# Fitting a minibinder to a replication factor C domain

The surface this binder covers is mostly helical, with hydrophobic side chains lying among acidic and basic ones. It belongs to a replication factor C C-terminal domain-containing protein from Pentapetalae. All the complexes here are computer models, so every binding outcome is a prediction rather than a measurement.

The target: MEAVIGSHGCCHERGKMQEHKLDEMMKKTRVGIKVIPQEVVQAFFSACKSGNFDLANKEVNNVIAEGYPVSQMLSQLFDIVVEADGVSDEQKAKICKKLGEVDKCLVDGADEYLQLLDVASNTMRVLCNMPLEFSYEN

The starting minibinder, 76 residues long: EREKDIKAFRLVLKKLLKAVNIAKYAINNGDDSDDDVRAMLYFIQKAIKKKAKRNGSDDSIELLVDEIFKILLERL

Backbone model:
Amino acid sequence: MEAVIGSHGCCHERGKMQEHKLDEMMKKTRVGIKVIPQEVVQAFFSACKSGNFDLANKEVNNVIAEGYPVSQMLSQLFDIVVEADGVSDEQKAKICKKLGEVDKCLVDGADEYLQLLDVASNTMRVLCNMPLEFSYEN
Amino acid sequence: EREKDIKAFRLVLKKLLKAVNIAKYAINNGDDSDDDVRAMLYFIQKAIKKKAKRNGSDDSIELLVDEIFKILLERL
């Protein structure tokens, strides 16, 4: 059970089970979880850190187009945020607060694309020291 | 040897400690409603337990996470 073979399997991207040509392998049925490649999650975070809205939006569209569950994206993004150097505890808390808010909204059936975009927008504003409050309770 | 298991355990523990600091900051310095902080705490707790499961950790670290976040939630 604890023998998680995918535990950093091989260095090759296929180390993550490679899902190569293995049929129906858990490409998406492994407990219904589709693991997002680390480089995708990192690119999303880096885009937010850059302050480039077009780049961040491009990364959002990529996650959605690939069919990755947004709830999984939030979890993996949390892993990056927690370990991020150069990001203060205040910034991390503001980002995690949005992650928790969105995670709750997704459980309630909110639109995944709009919610992930909200995450990207909030994360960028936090990392670039922009005002977080757009408007009052819309 | 079991060095891999120990490294995996330490990695999750290190992440847990960092997450607790973030949570404590939000609890102590937040100007938001308790519901918003609670949603954040539940999300963080879930994310860490998910990481622990992927690393092959068993009950011990998941129980620790649950106990810690129970205490954090009670401080709201």

Each round swaps one or two binder residues in the best design so far, called the reference, and compares the variant with it.

## Helix 2 and its neighbors

Does F43Y weaken or strengthen the binder's association with the target? It is predicted to weaken it drastically. In the reference, F43 on helix 2 nestles among target L74, S75, F78, L99, G100 and D103. With tyrosine, no reliable complex emerges. The added hydroxyl presumably finds too little room, or no partner, in this largely nonpolar pocket.

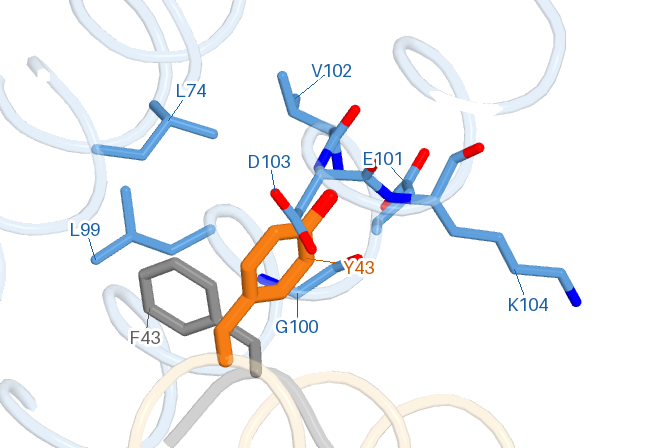
F43Y overlaid on the earlier pose near target L74, L99, G100 and D103, with the old side chain gray, the new one orange and target residues blue. Dashes in these pictures mark polar contacts in a single prediction; the text goes by what most predictions agree on, which may be fewer bonds.

Does Y25L/A47S weaken the interaction? Yes, according to the model. On helix 1, Y25 lies against target D89 and E90, while leucine keeps only D89. On helix 2, serine retains alanine's contact with target F78 and adds a hydrogen bond to target S75. Binder K51 also pairs with target D79. These new polar links evidently do not compensate, though either swap could be responsible.

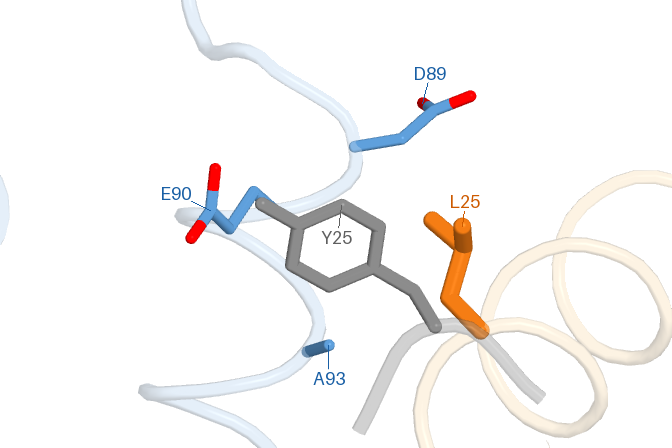
Y25L beside target D89, E90 and A93.

After A39S, how well is the binder expected to bind? About as well as before. A39, on helix 2, just grazes target G100, and serine brushes both G100 and target K104. A small side chain making so little contact probably has little to gain or lose.

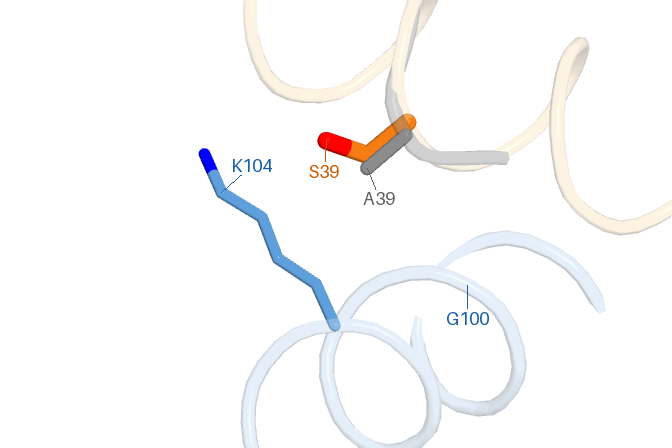
A39S beside target G100 and K104.

Does A39E/F43M improve binding, or is it a liability? It is a severe predicted liability, leaving no trustworthy placement of the binder. Methionine is hydrophobic but lacks phenylalanine's flat, rigid ring, so it may fill the pocket poorly. The glutamate at 39 cannot be excluded as a cause.

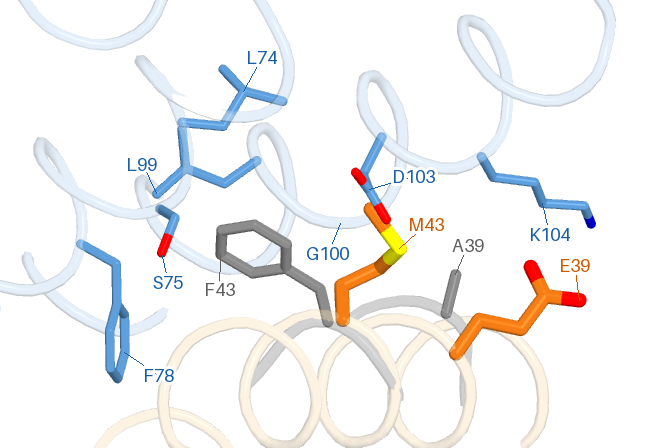
F43M and A39E overlaid on the earlier pose near target F78, L99, G100 and K104.

Does the F43L/R54L variant lose affinity? Yes, the computed loss is large, and again no dependable complex forms. R54, further along helix 2, only skims target I33, V35 and Q72, which makes the smaller side chain at 43 the likelier cause. Tyrosine, methionine and leucine all accompany steep losses there, although only tyrosine is tested alone.

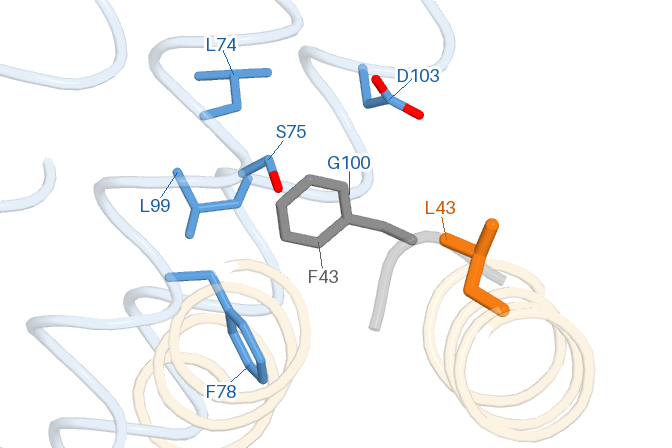
F43L overlaid on the earlier pose near target L74, F78 and L99.

## Helix 1, the loops and the flanks of helix 2

Does K51Q/D58E improve recognition of the target? No, predicted recognition is essentially unchanged. Position 51 on helix 2 hardly reaches target D79 as either residue, and loop position 58 has no lasting contact. Binder K15 loses its salt bridge to target E83, apparently at little cost.

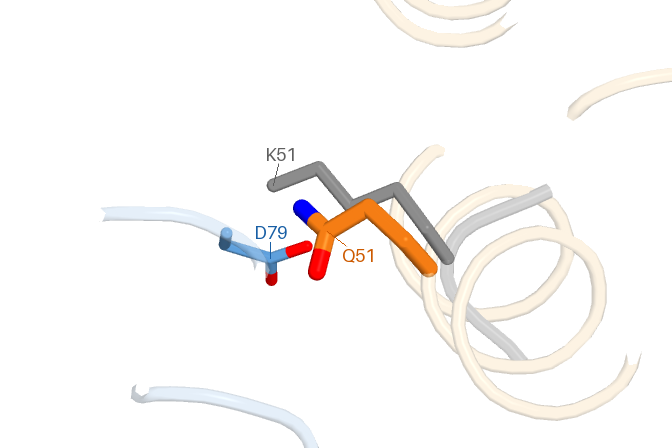
K51Q beside target D79.

Does I22L/K53L loosen or tighten the association? Neither, in the prediction. I22 on helix 1 rests on target V82, K92, A93 and C96, and the similarly hydrophobic leucine keeps all but V82. Binder K15 takes over from K18 in touching that valine. Position 53 on helix 2 stays clear of the target.

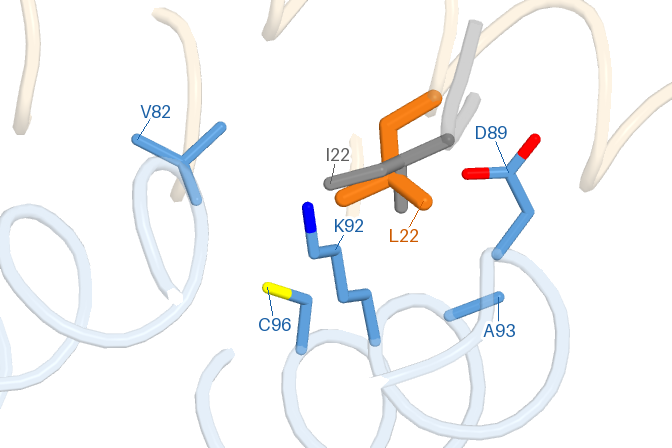
I22L among target V82, K92, A93 and C96.

Does D32P/R54K weaken the interaction? Yes, the modeled interaction is weaker. D32, in the loop between the helices, forms a salt bridge with target K97. Proline makes no stable contact and may also constrain the loop. At 54, lysine keeps only a glancing touch on target V35. The lost loop contact is a plausible cause, but the swaps are not separated.

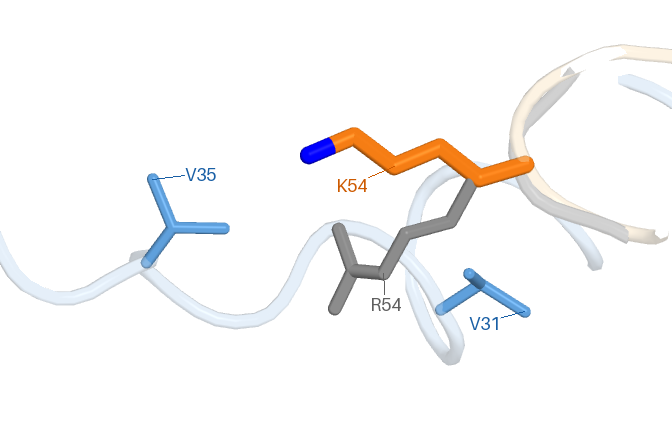
R54K near target V31 and V35, with the old binder laid onto the new pose.

After M40L, how well does the binder bind? Probably far less well. M40 on helix 2 lies across target C96 and K97, and with leucine the binder finds no convincing docked position. Both side chains are nonpolar, so shape is the likely issue: slender, flexible methionine may fit where branched leucine cannot.

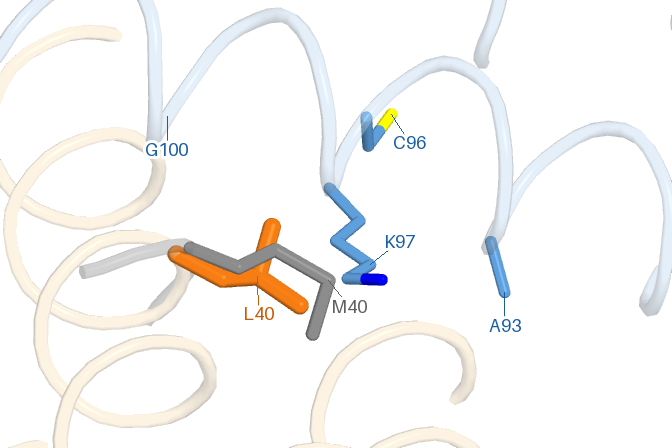
M40L near target A93, C96, K97 and G100.

Does D36E/A39D help binding, or is it a liability? It improves predicted binding. Where A39 merely grazes target G100, aspartate forms a salt bridge with target K104. Position 36, early in helix 2, has no persistent contact before or after. Binder K15 and K18 slip off target D79 and V82, respectively. The new charge pair may explain the gain, though neither swap is tested alone. Both enter the reference.

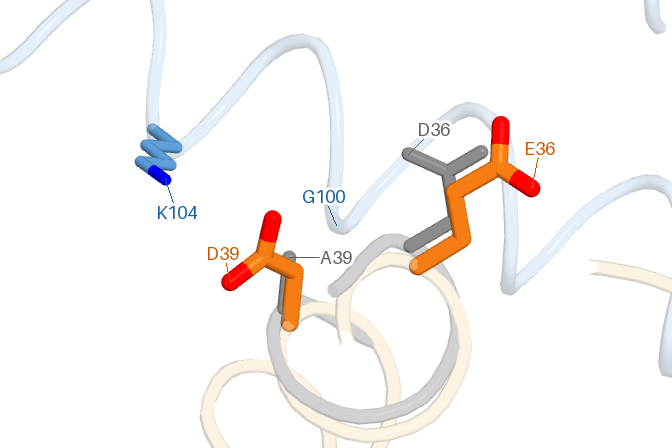
A39D and D36E, with target G100 and K104.

## Along helix 2

Does the D32Q/A47S variant lose affinity? Yes, predicted affinity falls. Glutamine still leans on target K97 but cannot form the salt bridge, which binder E36 now supplies. Serine touches target S75 and F78, as alanine does in this reference. The contacts explain little here, but both variants carrying A47S fare worse, hinting that a hydroxyl is unwelcome beside the target's aromatic ring.

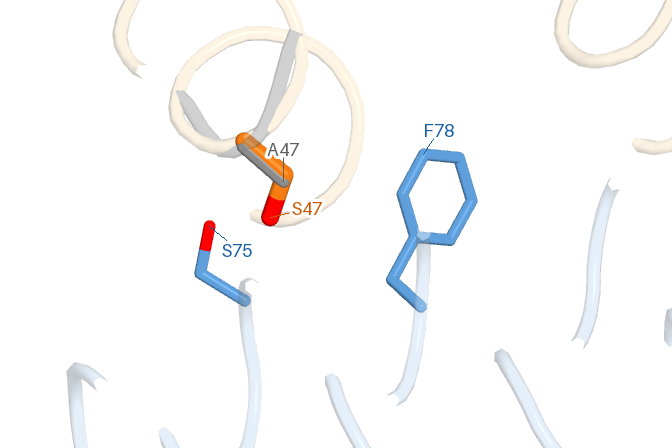
A47S near target S75 and F78, with the old binder laid onto the new pose.

Does K50Y/K53Q improve recognition? No, computed recognition stays about level. Tyrosine preserves K50's hydrogen bond to target Q72 and also rests against it, while position 53 loses a faint touch on target R30. Binder K15 and K51 engage target D79, the latter through a salt bridge. Extra contacts at the rim need not add up to a better design.

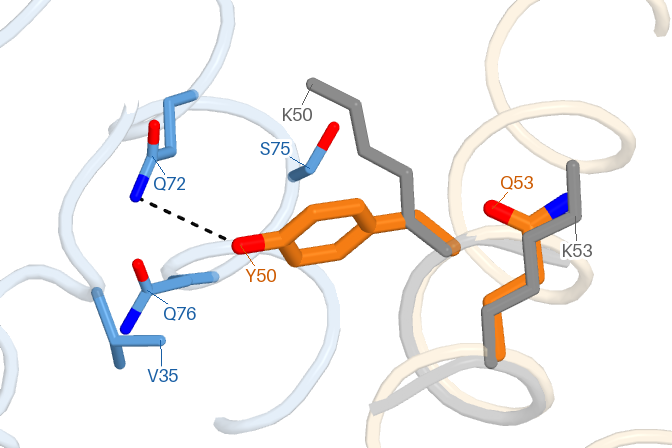
K50Y and K53Q near target V35, Q72, S75 and Q76, with the old binder laid onto the new pose.

Does A47K/K50S weaken or strengthen the association? The model has it weakening. Lysine still meets target S75 and F78, but serine at 50 no longer reaches target Q72. Binder F43 loses target S75, and binder I44 loses target C96. A long, charged side chain at 47 may be disturbing the packing nearby, though serine could share the blame.

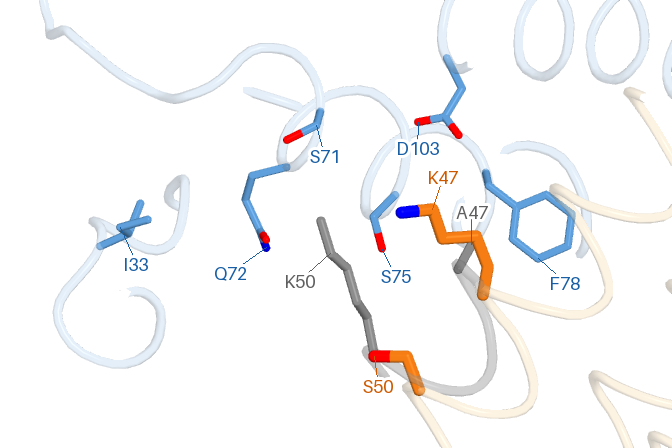
A47K and K50S near target Q72, S75, F78 and D103.

Does D39E/K46M weaken the interaction? Yes, and the predicted drop is large. Glutamate keeps the charge at 39, yet only rests against target K104 without a salt bridge. Methionine gives up K46's bridge to target D103 and makes no lasting contact, while binder F43 again loses target S75. Losing two adjacent charge pairs beside the pocket is a likely explanation, with each one's share unknown.

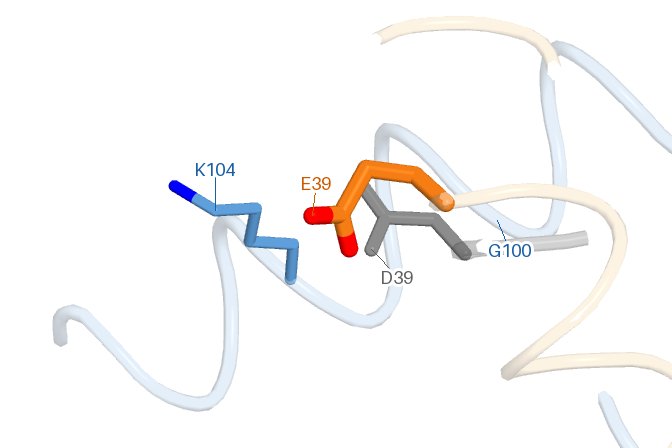
D39E beside target G100 and K104.

## The connecting loop and both helices

After D32F, how well is the binder expected to bind? Better than before. The loop trades its salt bridge with target K97 for a ring that lies against target A93, K94 and K97. Binder Y25 also gains target A93, while binder K15 loses its bridge to target E83.

Lysine has a long hydrocarbon stem beneath its charge, and covering those stems may be worth more than an exposed ion pair. Proline and glutamine, which also remove the bridge, offer no such broad surface. F32 joins the reference.

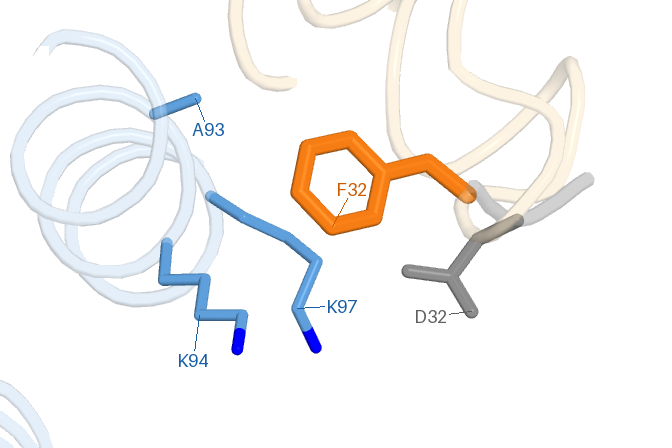
D32F beside target A93, K94 and K97.

Does Y25V/I44M improve binding, or is it a liability? Predicted binding improves. In this reference Y25 touches target E90 and A93, whereas valine touches D89 and E90. On helix 2, methionine keeps I44's contact with target F78 but drops target C96. Binder I48 comes against F78, and binder K15 leaves target V82. Closer packing around F78 may help, but the contacts give no clear reason and cannot assign the credit. Both swaps carry forward.

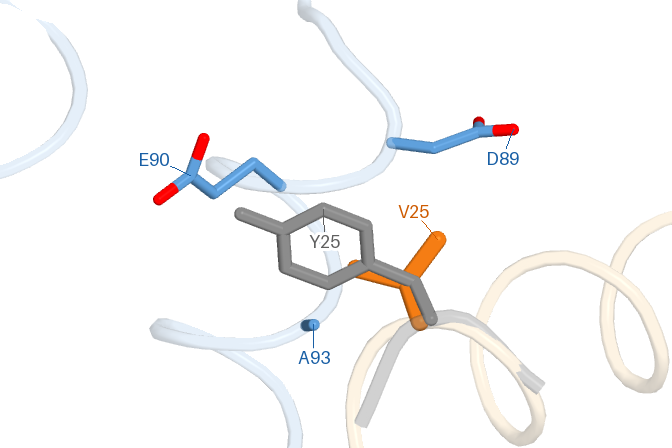
Y25V beside target D89, E90 and A93.

Does the K50N variant lose affinity? No, modeled affinity is about the same, and the reference keeps its lysine. The shorter asparagine gives up the hydrogen bond to target Q72, so that bond appears dispensable. In hindsight, this points toward position 47 as the trouble in A47K/K50S.

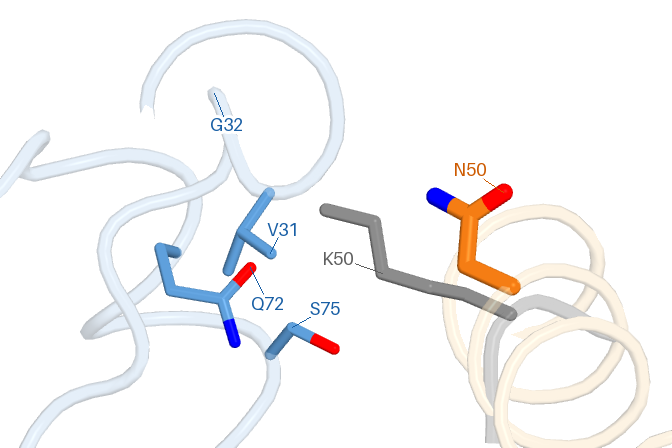
K50N near target V31, G32, Q72 and S75.

## What the target wants

The best design carries Y25V, D32F, D36E, A39D and I44M. Its modeled interface is confident, and its predicted binding is far better than that of the starting design.

Its sequence: EREKDIKAFRLVLKKLLKAVNIAKVAINNGDFSDDEVRDMLYFMQKAIKKKAKRNGSDDSIELLVDEIFKILLERL

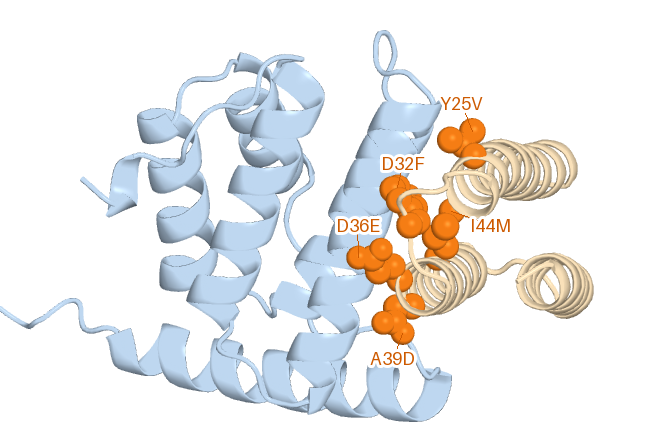
The whole final complex, with the target pale blue, the binder pale orange and side chains that differ from the start as orange spheres.

The predictions favor a closely fitted hydrophobic center. Binder position 43 suits phenylalanine, in the pocket lined by target L74, F78 and L99, and position 40 suits methionine, over target C96 and K97. Binder M44, A47 and I48 cover target F78. On helix 1, isoleucine or leucine serves at 22, and valine at 25 accompanies a gain. The loop does best with an aromatic ring at 32, against target A93, K94 and K97.

Around that center, the models favor lysine at binder position 46, opposite target D103, and aspartate at 39, near target K104, although the latter bridge is not evident in the final complex. Binder K15 and K18 pair with target D79 and E83, with K15 changing partners readily. Binder positions 50, 51, 53 and 58 appear tolerant.

The clearest swaps to avoid are F43Y and M40L, each a large predicted loss on its own. Evidence from paired swaps also argues against other replacements for F43, polar or long side chains at 47, and giving up both charge pairs with target D103 and K104.